# Side-chain edits in a minibinder for a DUF4157 protein

The target was a DUF4157 domain-containing protein from Micrococcaceae.

Target sequence: MTLRLRPGGVRYLRLQHLRRRLRRAHHLRRRSLTAGQRARQAANLANGSTLLGLAVAGAARTRLQRGPRGLVLAAGYGWPLPVAGAFTLGNVVLSRCSAEALLDRPELLGHEEKHCSQYAWCLGLPFIPLYLLAAGWSVLRTGNPGTGNVFERRAGLLAGGYPVHGKRVWS

Starting binder: MSEKEKKLRALVTIVATIKSFIKALKKFYGGNYPEEMEDIIDYFEEIDEDYIIEEFGDLSEEEKEDVREVFEEYKEELIEYL

Here is the predicted structure of the unmutated complex.
Amino acid sequence: MTLRLRPGGVRYLRLQHLRRRLRRAHHLRRRSLTAGQRARQAANLANGSTLLGLAVAGAARTRLQRGPRGLVLAAGYGWPLPVAGAFTLGNVVLSRCSAEALLDRPELLGHEEKHCSQYAWCLGLPFIPLYLLAAGWSVLRTGNPGTGNVFERRAGLLAGGYPVHGKRVWS
Amino acid sequence: MSEKEKKLRALVTIVATIKSFIKALKKFYGGNYPEEMEDIIDYFEEIDEDYIIEEFGDLSEEEKEDVREVFEEYKEELIEYL
């Protein structure tokens, strides 16, 4: 065994932190879905965005697990695109890290959950061209694809790693 | 057609198509949608030919007329798709 568990301090505190996260995730899973969460789940299944997400998750050989609030977590995403630590297709949140690590970052997971809702509100795959227009407009106005993008602003700029303020970029 | 005019027509066409889809979304929901969706709708509804002209600030009078003309042409074509 090449991995060494360091006794004491940091590893013990991480173990306690992990136990708290697991209890919180278990508690969330135990609660019934709200009517809005069920409607979102049904909408993204019906519009095909969740099926696309499951297809990508399968093709990328991710590990699937049930997430909170009707989400599906697809862990260990290894393809080079998109260039992101996590991204969402319908109710499927694909992540380069483990499901455990994603559940330990509730602000990031909440950010991706907002995109899940945006897929449903935009009736599925039409969300993608809307997002790309907003991203391109954001690049032109602020120099990055998130700060002026209404979808990223509503999902939480800081949680998504975008600056809150930007300068217009003229071409 | 010049390359600049081609790019401008493409941009205006994309914006006009998006705005038509936003109108369809509003009709589908009957005005009954969550606050976050309202912000999304407002964002795209604020983008029109005048907004494009004002936002880029350095358009010549010729370029402004090209934007308006493309919007008018696109509106007629979009009716056929809706």

All structures and binding outcomes were computed, not measured.

## Helices 1 and 2 around target Trp121 and Val150

Carrying Pro34Asp and Ile40Glu, the first candidate was predicted to bind far worse than the template, meaning the best design so far, initially the starting binder. Both original residues had rested against target Trp121, and Ile40 also against Val150 and Phe151. The candidate could not be placed reliably, plausibly because it brought negative charges to a nonpolar surface.

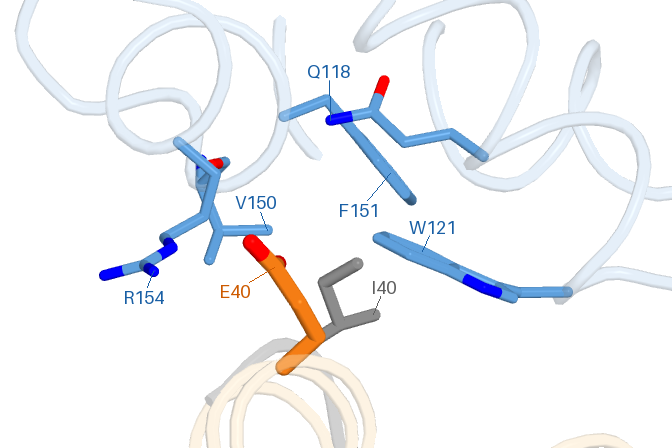
Ile40Glu overlaid on the earlier pose near target Trp121, Val150 and Phe151, with the old side chain gray, the new orange and target residues blue. Dashes in these pictures mark polar contacts in a single prediction; only those that persist from model to model count as bonds in the text.

The candidate with Glu36Ser and Tyr43His was a far worse predicted binder than the template. Glu36 had formed salt bridges with target Lys114 and Arg154, while Tyr43, also in helix 2, had touched Ala134 and Val150 and hydrogen-bonded to the Gly148 backbone. No dependable pose emerged, and the edits' effects could not be separated.

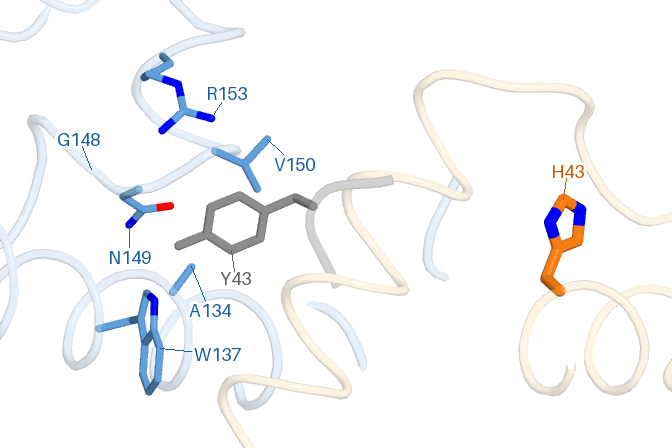
Tyr43His overlaid on the earlier pose near target Ala134, Gly148 and Val150.

Ile40Leu and Tyr43Val were evaluated next, and the resulting binder was predicted to be much looser, with an uncertain placement. Both edits kept nonpolar character, but leucine branches differently from isoleucine, and valine lacks tyrosine's reach and hydroxyl. Either could have spoiled the fit around target Val150.

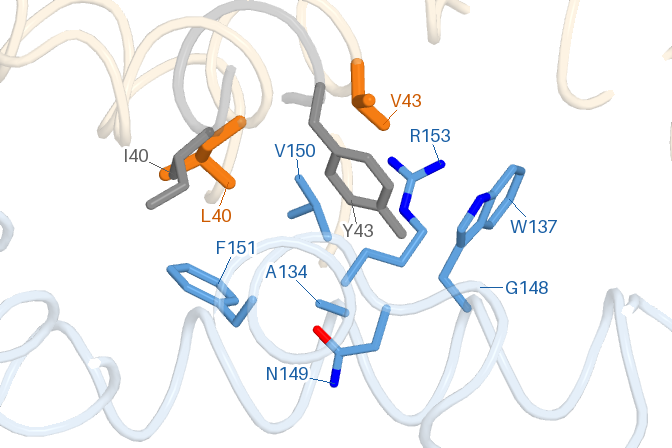
Ile40Leu and Tyr43Val near target Ala134, Val150 and Phe151.

In predicted binding, Leu25Gly was a large step backward. Leu25, in helix 1, had covered target Cys122 and Leu123, and no convincing complex was modelled without it. Glycine removes that hydrophobic contact and tends to destabilize helices, so both effects may have contributed.

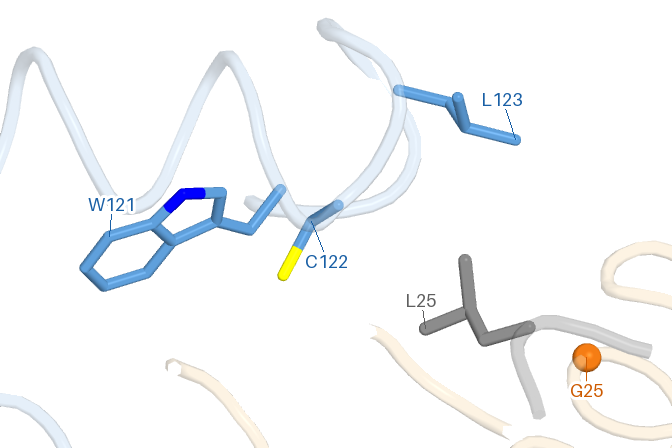
Leu25Gly beside target Trp121, Cys122 and Leu123.

## Aromatic and charged contacts

With Phe21Leu and Glu55Asp, the binder was essentially unchanged in predicted binding, and the template was retained. Leu21 kept target Leu130 but lost Pro126, while the shorter Asp55, in helix 3, kept the salt bridge to Arg141 but not Arg168. Elsewhere, binder Leu11 and Ile14 reached target Arg141 and Trp137, respectively, perhaps offsetting lost contacts, including that of binder Phe44 with Phe151.

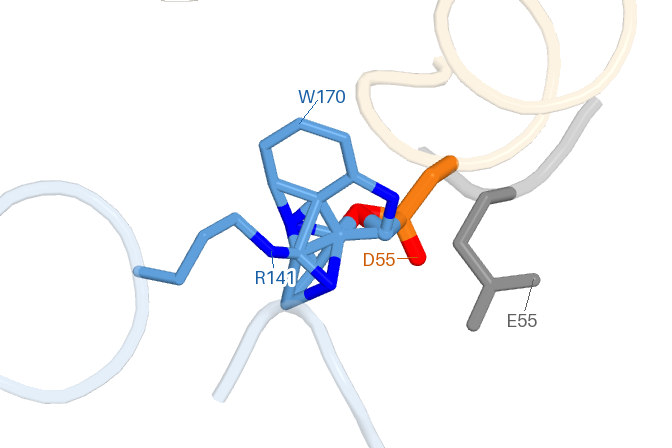
Glu55Asp near target Arg141 and Trp170, with the old binder overlaid on the new pose.

The candidate with Phe21His and Phe56Met was a worse predicted binder than the template, and its pose was unresolved. Phe21 had lain against target Pro126 and Leu130, and Phe56 against Trp137 and Trp170. Since leucine had been tolerated at position 21, histidine's polarity was a plausible cause, although Met56 could not be excluded.

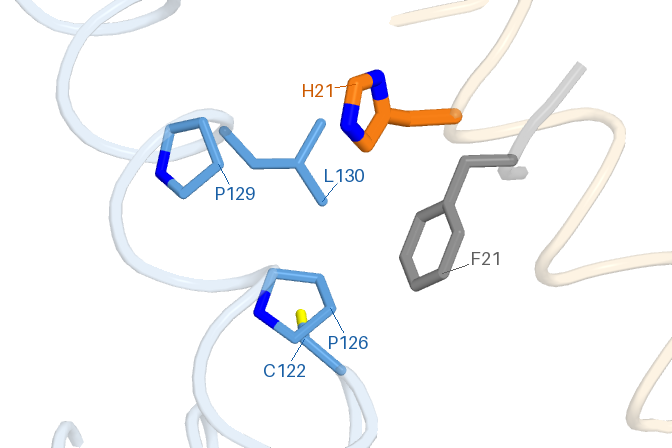
Phe21His near target Pro126, Pro129 and Leu130.

Phe28Met and Tyr43Val together gave a much looser predicted binder that could not be positioned reliably. The edits removed the helix 1 ring that had met target Leu123 and the tyrosine that had reached Gly148. Val43 had now appeared in two poor candidates, which cast suspicion on it without isolating it.

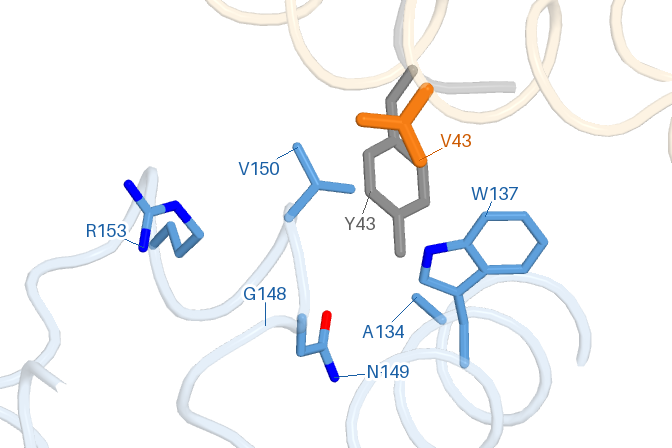
Tyr43Val near target Ala134, Gly148 and Val150.

Glu36Ser alone was a large step backward in predicted binding, leaving no dependable pose. Short, neutral serine could hardly replace glutamate's contact with target Trp121 or its salt bridges to Lys114 and Arg154. This edit was sufficient to account for the earlier result with His43.

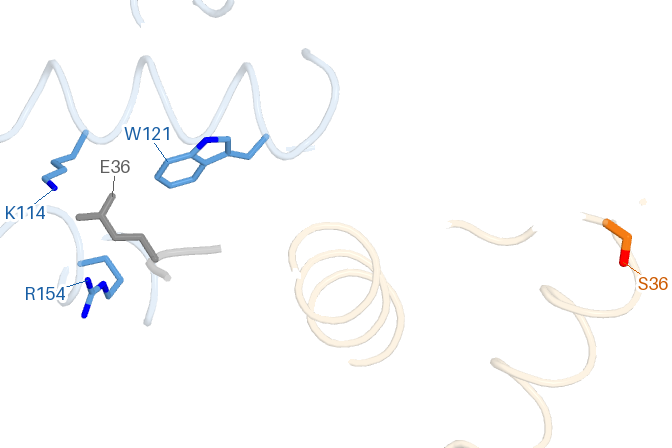
Glu36Ser overlaid on the earlier pose near target Lys114, Trp121 and Arg154.

Carrying Tyr43His and Phe56Ala, the binder was about level with the template in predicted binding and did not replace it. His43 kept only target Val150, and Ala56 only Trp170. Binder Ile14 gained Trp137, while binder Tyr51 lost its hydrogen bond to Arg141. Apparently, neither the Gly148 hydrogen bond nor a ring at position 56 was indispensable.

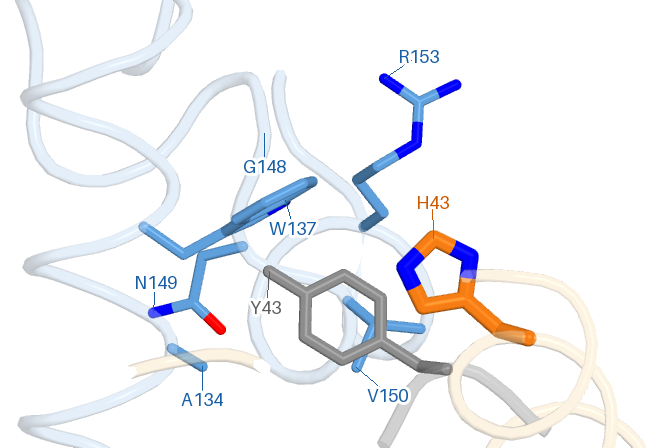
Tyr43His near target Trp137, Gly148 and Val150.

## The surface around target Leu133, Trp137 and Phe151

The Leu11Ala candidate was a far better predicted binder and became the template. Leu11, in helix 1, had made no stable target contact, whereas Ala11 met target Trp137, as did binder Ile14. The hydrogen bond from binder Tyr51 to Arg141 disappeared. Removing bulk may have let the helix settle against the tryptophan; the Ile14 contact alone was an unlikely explanation, having appeared before without benefit.

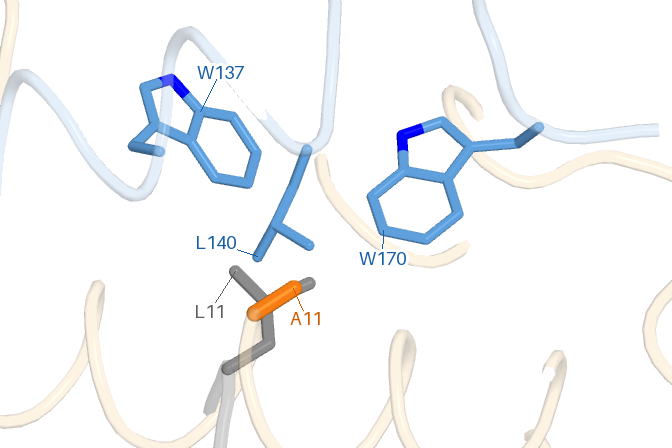
Leu11Ala near target Trp137, Leu140 and Trp170, with the old binder overlaid on the new pose.

Met37Lys and Phe44Tyr were then evaluated, yielding a far looser predicted binder with no trustworthy placement. In the template, Met37 had touched target Trp121 and Cys122, and Phe44 had touched Val150. Burying either a charge or a hydroxyl along this nonpolar face of helix 2 was probably costly.

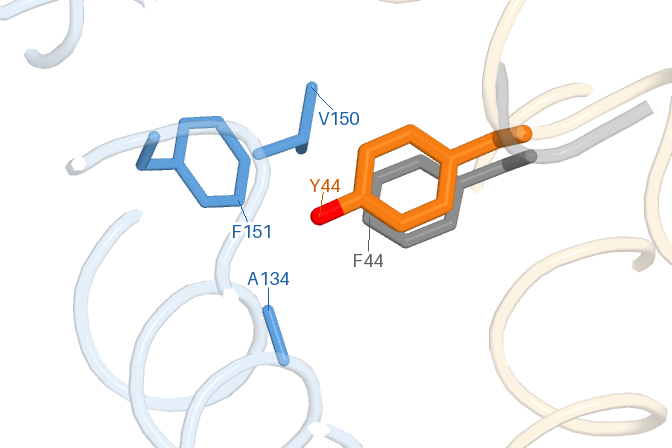
Phe44Tyr overlaid on the earlier pose near target Ala134, Val150 and Phe151.

Ile18Ala was a step backward in predicted binding. Ile18, in helix 1, had spanned target Leu130 and Leu133, but alanine reached only Leu133. Binder Tyr43 gained contact with Trp137, while binder Tyr29 no longer nestled against Trp121. Here, a smaller side chain seemed to leave useful hydrophobic surface uncovered.

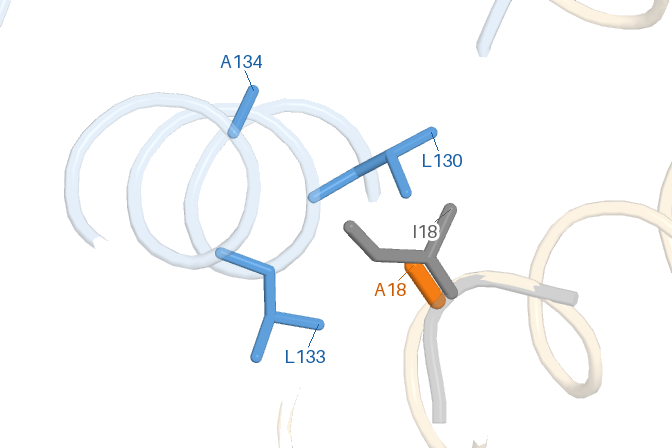
Ile18Ala near target Leu130, Leu133 and Ala134.

With Ile47Leu and Ile79Glu, the binder was improved in predicted binding, and both edits were carried forward. Loop residue 47 touched target Trp137 before and after, and position 79, in helix 4, made no lasting target contact in either form. Binder Glu55 newly met Trp170. A subtle repositioning was possible, but neither edit could be credited alone.

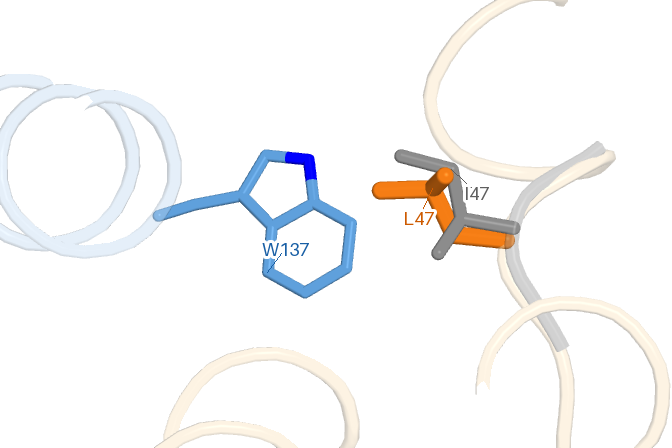
Ile47Leu beside target Trp137.

## Outlying positions and the Trp121 region

The Lys75Leu candidate was about as good a predicted binder as the template and was not adopted. Neither side chain at this helix 4 position engaged the target, consistent with the lack of effect.

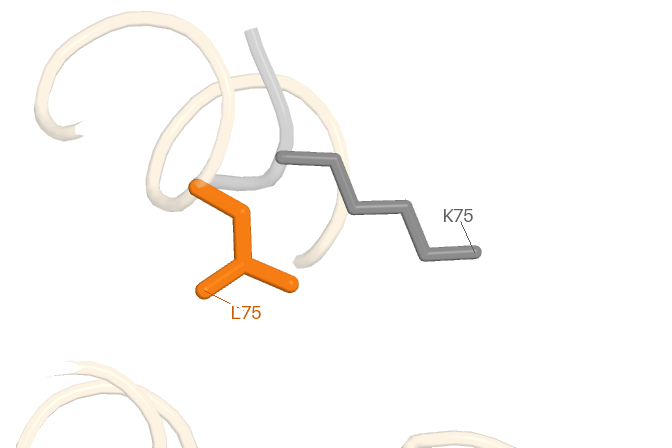
Lys75Leu, with no target residue close enough to be drawn.

Ile40Val gave a binder predicted to be about as tight as the template, which stayed in place. Valine kept target Val150 and Phe151 but gave up Trp121 and Arg154. The retained contacts apparently sufficed, and valine preserves isoleucine's branching near the backbone.

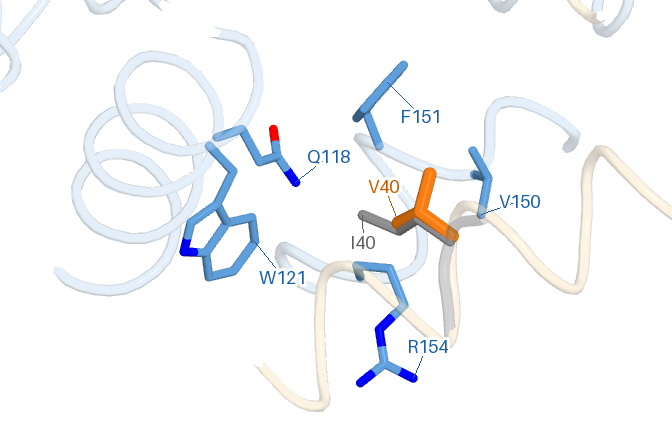
Ile40Val near target Trp121, Val150, Phe151 and Arg154.

In predicted binding, Pro34Trp with Leu47Ile was a step backward. Trp34 kept target Trp121 and added Ala120, and Ile47 still touched Trp137, but binder Phe44 lost Phe151. Replacing the rigid loop proline or reversing the earlier edit at position 47 may have shifted helix 2.

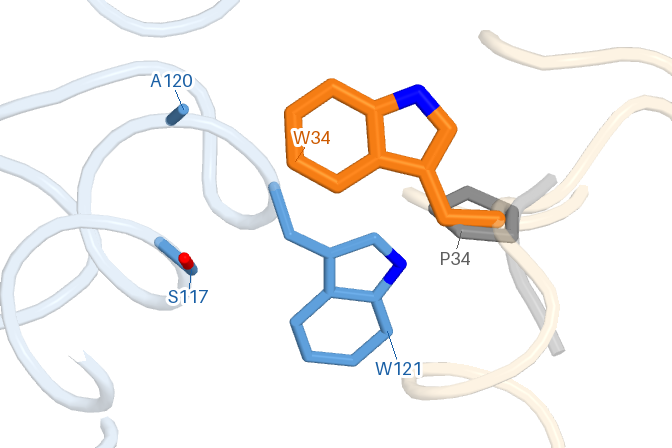
Pro34Trp near target Ser117, Ala120 and Trp121.

Carrying Phe28Met and Glu36Asn, the binder was severely impaired in predicted binding, and its placement was uncertain. Phe28 had met target Leu123, while Glu36 in this template touched only Trp121, so lost salt bridges were not an evident cause. Like serine, asparagine shortened and neutralized position 36, but Met28 had also featured in a poor candidate.

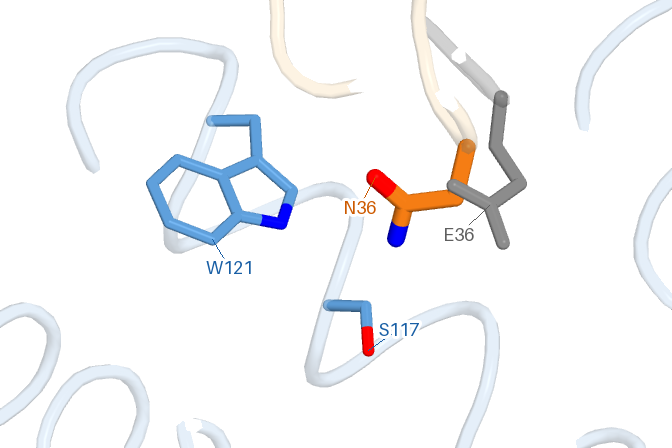
Glu36Asn near target Ser117 and Trp121.

The candidate with Ala16Pro and Ile40Val was a better predicted binder and became the template. Val40 again kept only target Val150 and Phe151, position 16 had no steady target contact before or after, and binder Tyr43 gained a hydrogen bond to Arg141. Because Ile40Val alone had been neutral, the gain pointed to Pro16 or the combination. Proline might have bent helix 1 favorably, although the contacts did not establish this.

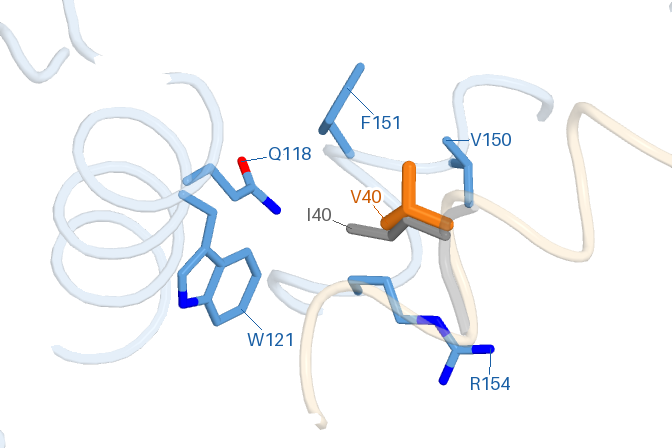
Ile40Val near target Gln118, Trp121, Val150 and Phe151.

## The interface as a whole

The best design combined Leu11Ala, Ala16Pro, Ile40Val, Ile47Leu and Ile79Glu. It was predicted to bind far better than the starting binder, with a confidently modelled interface.

Final binder: MSEKEKKLRAAVTIVPTIKSFIKALKKFYGGNYPEEMEDVIDYFEELDEDYIIEEFGDLSEEEKEDVREVFEEYKEELEEYL

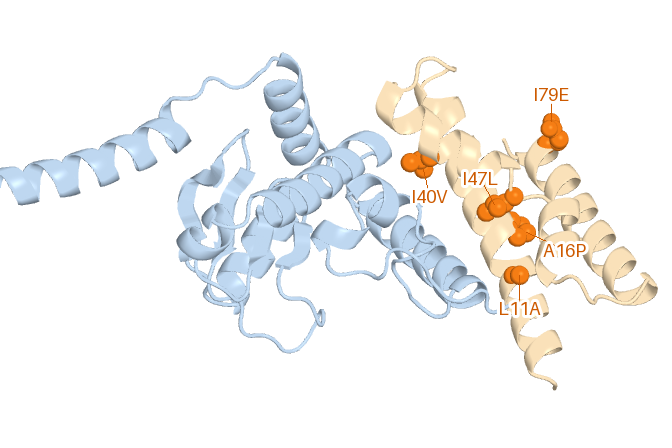
The final complex, with the target pale blue, the binder pale orange and side chains differing from the start as orange spheres.

The predictions favored a largely hydrophobic binding face. In helix 1, they favored substantial nonpolar side chains at binder positions 18 and 21, against target Leu130 and Leu133, and at 25 and 28, against Cys122 and Leu123. Position 11 did best with a small alanine. Binder Pro34, Glu36 and Met37 covered target Trp121, while Phe44 and valine or isoleucine at position 40 suited Val150 and Phe151.

Binder Leu47, Tyr51 and Ile52 surrounded target Trp137, and Tyr43 hydrogen-bonded to Trp137 and Arg141, although histidine was tolerated there in one pairing. Acidic residues complemented the target's arginines, with binder Asp39 meeting Arg154 and Glu55 meeting Arg141 and Arg168.

The clearest predicted liabilities were trimming Ile18 or Leu25 and replacing Glu36 with a short, neutral residue. With less certainty, because the edits were paired, the predictions also disfavored Met28, Val43 and added charge or polarity at positions 21, 34, 37, 40 and 44.